# Minibinder variants against a LuxR-family regulator

The target is a two-component transcriptional regulator of the LuxR family, from Bacteroidota.

Target sequence: MITTAIVEDQSRYRDLLRLILTGSDSIQLLFEREHCRNILDDVVKEMPDVLIMDIDLPGKSGIDAVIELKAVFPEIKILMLTVFEDDEKIFSAIKAGANGYLLKKDSPQKILDAIREVSEGKASMNGLIAKKVMEYFRKKPATNMEEFNLTRREHEILELLIEGLSYKEIAAKCYISPETMNSHIKNIYQKLNVHSRAQISARFGNSKPL

Starting binder: SEEERYRKRAAQIAEALIKLVKTEEDRAEARELYEEAKRRPSKSIIDTMMAFLMENVRKWLSQ

Predicted structure:
């Protein structure tokens, strides 16, 4: 029997979630709340095995509640269940200590499986969210063409630099003169704020095979 | 009994559906499913009602 609690302000979704949880013989719902303003007191009174938390709640964000709960109860298991799939929300929740992250559109079975995984001390997230998290930690610092205002040509040259081609090989492959190649390299270095090819390899060396 | 358990669960799902569905088409389907569940309670009709509820929650979330 896995004990759970819900923090969700929208009654329509809270009703669905209650029905999903109470339809399982292995899950018990301890309490429901419409906000997280008093969540420390609620948890002290009844500690669930898994706390299910929305992000967008009246008065206090669910992410702020995760931070607060983890500071007092480092071993509490918290599953985010939210409509937000943007990188900022995902990363903020994971940094706050959330043990899993699902979307409200995920299937009832996916939600039940995530509760079981999180209760066992595993992380749980859908494949798209897992990919976003892996990409975040793989890139140090995060870099893409749009972030640095690289032209299409500069991006092509950068890709060949990461692949390990020499300036001569890149110039030949791109059908440009050595002078034009040097100009592109200077612009790329300025836009990336690097001073050497070694710095490019250090920044981007792990992202190339994906 | 198992039938009583299914009828109780059907009522809970119907209550959630009433709060959610907005069109006459969806109301008619919710009513038809609930009446079927009252007449012939089964896991199959409960699963159908839950699927309909989830479909409508997804529609609501996309607004």
């Amino acid at each position: 029997m896995i004990t759970t609690a819900i923090v969700e302000d929208q009654s329509r979704y809270r009703d669905l979630l209650r029905l999903i949880l109470t339809g399982s013989d292995s899950i018990q719902l301890l309490f429901e709340r419409e906000h997280c303003r008093n969540i420390l007191d609620d948890v002290v009174k009844e500690m669930p095995d898994v706390l299910i938390m929305d992000i967008d709640l009246p008065g206090k964000s669910g992410i702020d509640a995760v931070i607060e709960l983890k500071a007092v109860f480092p071993e509490i298991k918290i599953l985010m269940l939210t409509v937000f799939e943007d990188d900022e929300k995902i990363f903020s929740a994971i940094k706050a200590g959330a043990n899993g992250y699902l979307l409200k559109k995920d299937s009832p079975q996916k939600i039940l499986d995530a509760i079981r995984e999180v209760s066992e001390g595993k992380a749980s997230m859908n494949g798209l969210i897992a990919k976003k998290v892996m990409e975040y930690f793989r890139k140090k610092p995060a870099t893409n063409m749009e972030e640095f205002n690289l032209t299409r040509r500069e991006h092509e040259i950068l890709e060949l630099l990461i692949e390990g081609l020499s300036y001569k090989e890149i110039a030949a492959k791109c059908y440009i003169s050595p002078e034009t190649m040097n100009s592109h390299i200077k612009n790329i270095y300025q836009k990336l704020n690097v001073h050497s090819r070694a710095q490019i390899s250090a920044r981007f060396g792990n992202s190339k095979p994906l | 009994s198992e039938e009583e358990r299914y009828r109780k669960r059907a009522a809970q799902i119907a209550e959630a559906l009433i709060k959610l569905v907005k069109t006459e088409e969806d109301r008619a389907e919710a009513r038809e499913l609930y009446e079927e569940a009252k007449r012939r309670p089964s896991k199959s009709i409960i699963d159908t009602m839950m699927a309909f509820l989830m479909e409508n929650v997804r529609k609501w979330l996309s607004q």

All structures and outcomes here are computed predictions, not measurements.

## Trial 1

What happens to predicted affinity when W60I is introduced into the starting binder, our initial template?

Prediction: Affinity falls sharply. In the binder's third helix, W60 rests against target Q10 and R12, whereas the variant cannot be placed reliably. Isoleucine probably cannot cover the surface that the broad indole ring does.

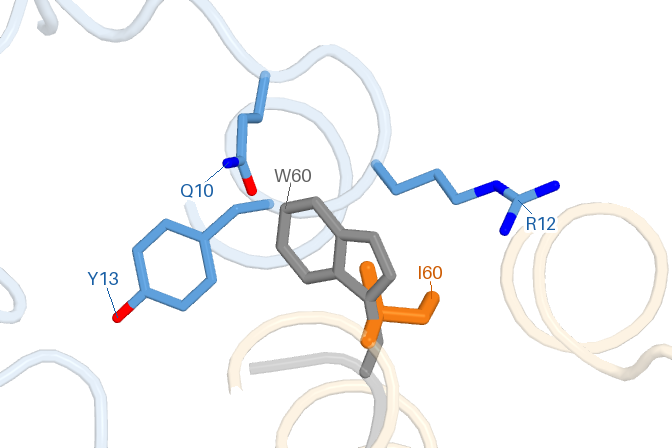
W60I beside target Q10, R12 and Y13, with the old side chain gray, the new one orange and target residues blue. Each close-up shows one of several predicted models, with close polar atoms joined by dashes; only those that persist from model to model count as bonds in the text.

## Trial 2

If we swap in L61W, is the binder expected to hold onto the target any differently?

Prediction: Yes, it loses much of its hold. Binder L61, also in helix 3, lies against target K104. With tryptophan there, no dependable binding arrangement emerges, perhaps because the ring is too bulky.

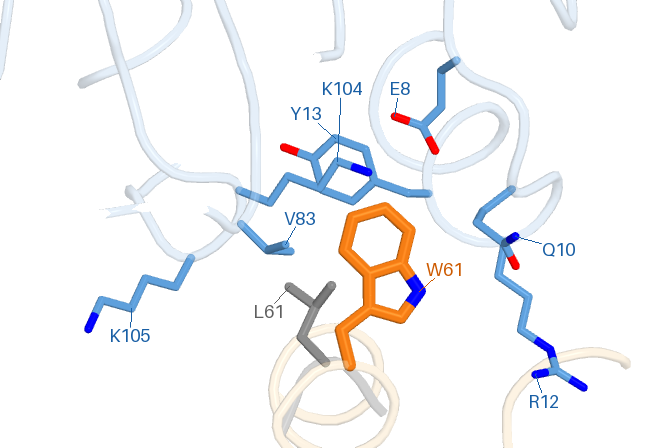
L61W laid onto the template's pose, near target Q10, V83, K104 and K105.

## Trial 3

Does K19S outperform the template in modelled binding?

Prediction: No, it underperforms badly. In helix 1, binder K19 forms a salt bridge with target D15, and its backbone hydrogen-bonds to target R12. The variant's position is uncertain, but losing that charge pair is a likely cost of short, neutral serine.

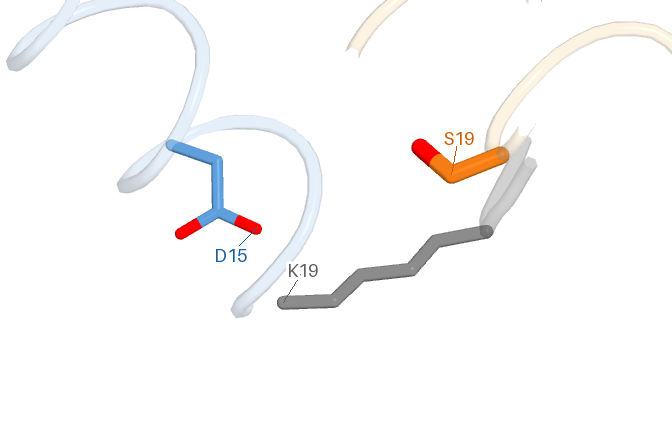
K19S beside target D15.

## Trial 4

What happens to computed affinity when the binder receives A16V?

Prediction: Affinity rises greatly. Alanine in helix 1 only grazes target D15 and L19, while valine sits firmly against both, its extra methyl groups apparently filling a gap. Contact with target K105 also passes from binder M54 to L61. This variant becomes the template.

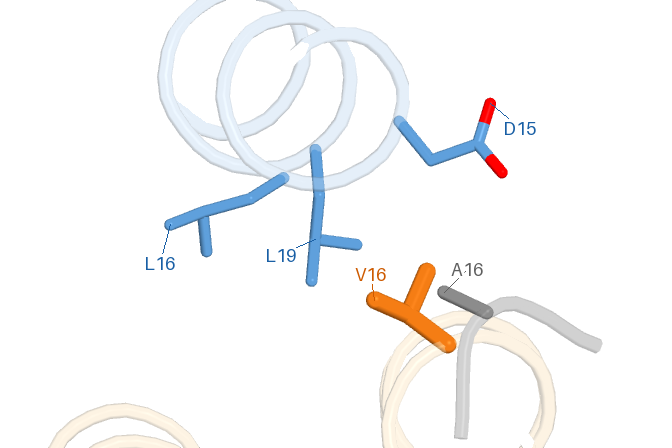
A16V with target D15, L16 and L19.

## Trial 5

Does swapping in S62A change the binder's predicted grip?

Prediction: Not really; it is much as before. Neither serine nor alanine makes lasting contact with the target from this spot near the end of helix 3, which may explain the indifference. The template keeps S62.

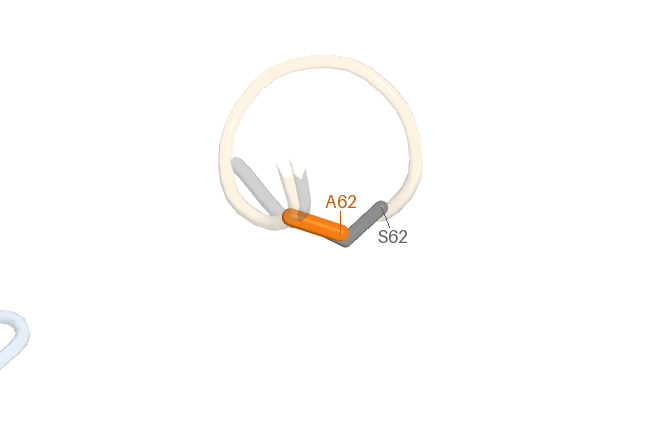
S62A, with no target residue near enough to draw.

## Trial 6

Is R9I+W60K expected to bind better than the template?

Prediction: No, it does far worse. In helix 1, binder R9 touches target L19 and hydrogen-bonds to its backbone, while binder W60 now lies against target R12 and Y13. The variant has no trustworthy placement. Isoleucine's side chain cannot donate that bond, and lysine may repel target R12, but this trial cannot apportion the blame.

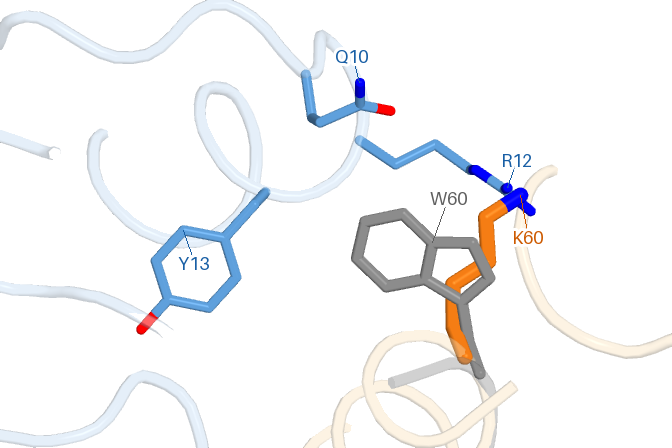
W60K laid onto the template's pose, with target Q10, R12 and Y13.

## Trial 7

How does modelled affinity respond to L61M?

Prediction: It drops steeply. Binder L61 nestles against target K104 and K105, and the methionine variant yields no convincing complex. Both side chains are hydrophobic, so leucine's branched, less flexible shape may be what matters.

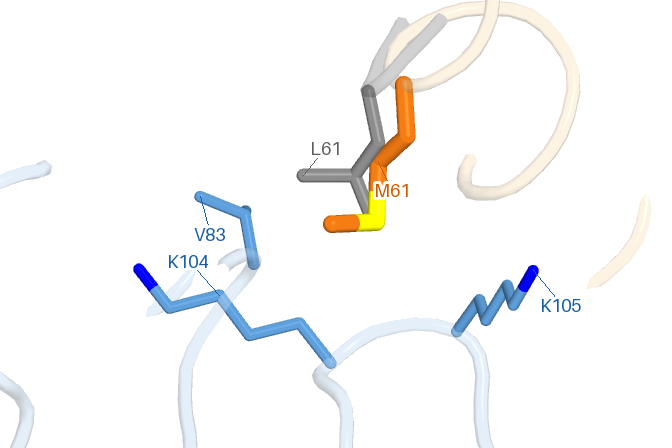
L61M near target V83, K104 and K105.

## Trial 8

With L61I swapped in, is the binder predicted to hold on any differently?

Prediction: Yes, its hold is much weaker. Isoleucine still meets target K104 but no longer K105, and binder M50 loses contact with target L19. Moving the branch closer to the backbone plausibly spoils the fit against this target loop. L61 stays.

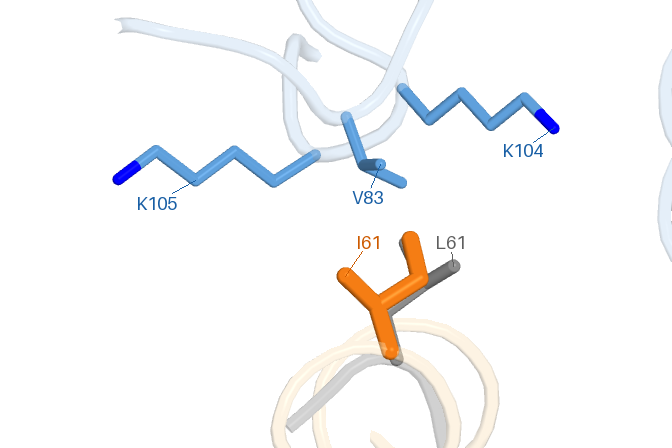
L61I near target V83, K104 and K105.

## Trial 9

Does R9Y outperform the template in computed binding?

Prediction: No, it falls far short. Binder R9 both leans on target L19 and bonds to its backbone, while the tyrosine variant cannot be positioned with confidence. A rigid ring may be unable to reach the backbone oxygen as flexible arginine does.

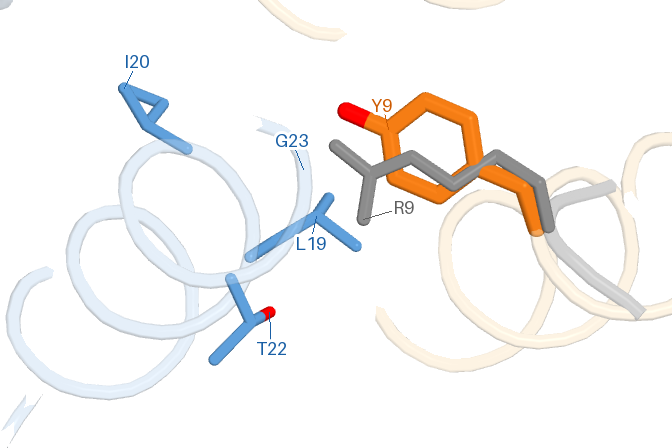
R9Y laid onto the template's pose, with target L19, I20, T22 and G23.

## Trial 10

What happens to predicted affinity when L53F+V57M is introduced?

Prediction: Affinity falls heavily. In helix 3, binder L53 and V57 both touch target L16, and V57 also meets target Y13. No reliable arrangement is found for the variant. The larger side chains may crowd this hydrophobic patch, though neither mutation is tested alone.

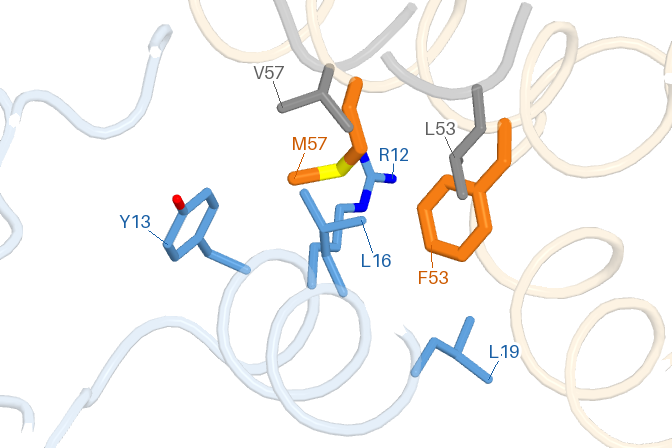
L53F+V57M with target R12, Y13, L16 and L19.

## Trial 11

If we swap in A11E, does the modelled hold on the target change?

Prediction: Not really; it stays about the same. Neither residue at this helix 1 position engages the target steadily, so the added charge probably faces solvent. The template retains A11.

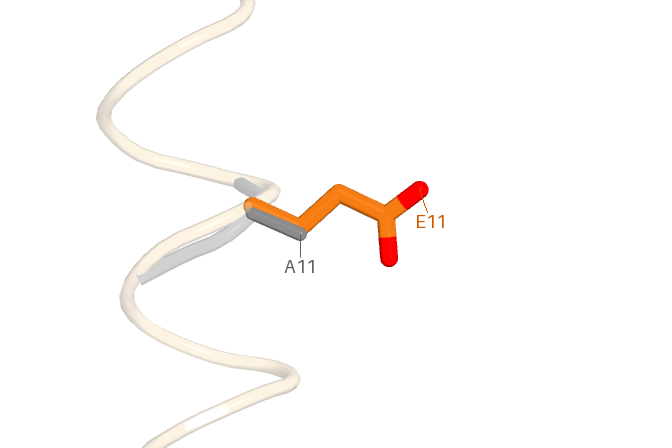
A11E, with no target residue within drawing range.

## Trial 12

Is I18A+K22Q predicted to outperform the template at binding?

Prediction: Yes, it outperforms. K22, in a binder loop, puts a positive charge near target R12. Neutral glutamine makes no stable contact but may relieve the repulsion. Binder position 18, in helix 1, has no persistent target contact before or after. Neither mutation can be credited alone, and both enter the template.

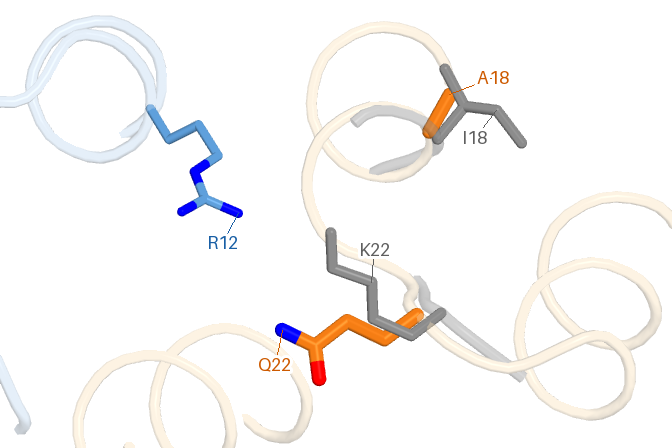
I18A+K22Q with target R12.

## Trial 13

What does W60Y do to expected affinity?

Prediction: Affinity falls a long way. In this template, binder W60 spans target Q10, R12 and Y13, and with tyrosine the binding geometry becomes uncertain. Aromatic character alone seems insufficient, suggesting that the site favors tryptophan's larger double ring.

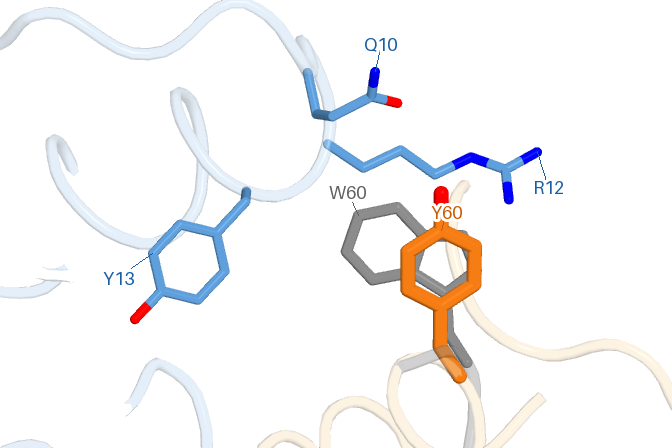
W60Y beside target Q10, R12 and Y13.

## Trial 14

If L20F is swapped in, does the binder's computed hold differ?

Prediction: Yes, it holds on better. Leucine in helix 1 contacts target R12, while phenylalanine also reaches target L16, probably burying more nonpolar surface. Binder V16 gains contact with target L16 too, and the backbone of binder K19 regains its hydrogen bond to target R12. F20 joins the template.

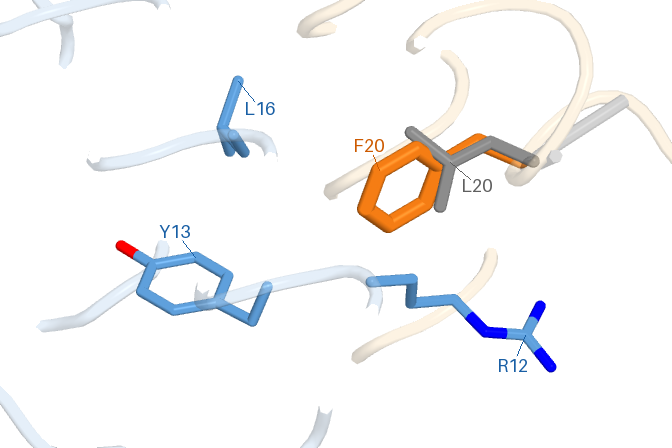
L20F with target R12, Y13 and L16.

## Trial 15

Does R58K beat the template in predicted binding?

Prediction: No, they perform alike. In helix 3, binder R58 lies along target K105 and hydrogen-bonds to its backbone, whereas lysine merely brushes it. The lost contacts do not explain the unchanged result, and perhaps they contribute little. R58 is retained.

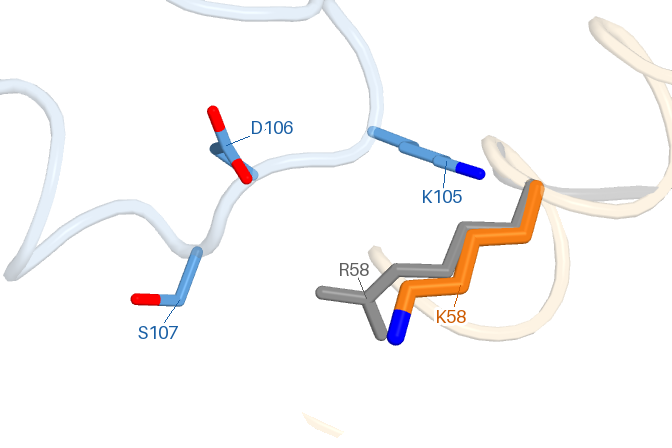
R58K near target K105, D106 and S107.

## Trial 16

What happens to modelled affinity when K19R+R58P is introduced?

Prediction: Affinity falls sharply, so the template stands. Binder R19 preserves lysine's salt bridge to target D15 and backbone bond to target R12, and presses against both. Binder P58 trades arginine's contacts with target K105 for packing against target S107 and P108.

Elsewhere, binder R9 gains a hydrogen bond to target T22 but stops leaning on target L19. Binder V57 replaces M50 in touching target P108, and binder M54 leaves target L16. Proline lacks the amide hydrogen a helix relies on and may distort helix 3, although its effect is not isolated from that of K19R.

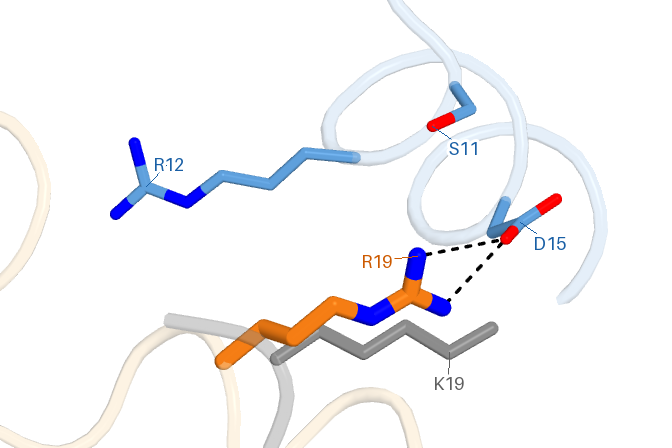
K19R with target S11, R12 and D15.

## The best design and what the target favors

The best design comes from trial 14. It carries A16V+I18A+L20F+K22Q and is predicted to bind far better than the starting binder, with a confidently modelled interface.

Final binder: SEEERYRKRAAQIAEVLAKFVQTEEDRAEARELYEEAKRRPSKSIIDTMMAFLMENVRKWLSQ

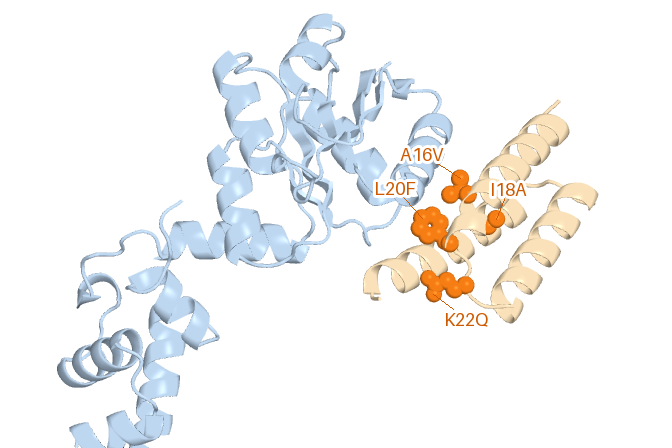
The whole final complex, with the target pale blue, the binder pale orange and side chains that differ from the start as orange spheres.

The predictions favor closely fitted hydrophobic side chains over the target's helical Y13, L16 and L19. On binder helix 1, that means valine at 16 and phenylalanine at 20, alongside I13. On helix 3, L53 and V57 cover the same patch, while M50 and M54 reach target P108. Tryptophan at binder position 60 and leucine at 61 outrank every replacement tried, even chemically similar ones.

Among the binder's polar residues, the predictions favor arginine at 9 for the backbone of target L19 and a positive charge at 19 for target D15. A neutral residue at binder position 22 may suit target R12, though it is tested only with I18A. Binder positions 11, 58 and 62 tolerate glutamate, lysine and alanine, respectively.

The changes to avoid in the binder are shrinking W60, reshaping L61, and giving up the polar contacts of R9 or K19. On the evidence of paired mutations, enlarging 53 and 57 together or putting proline at 58 also looks unfavorable.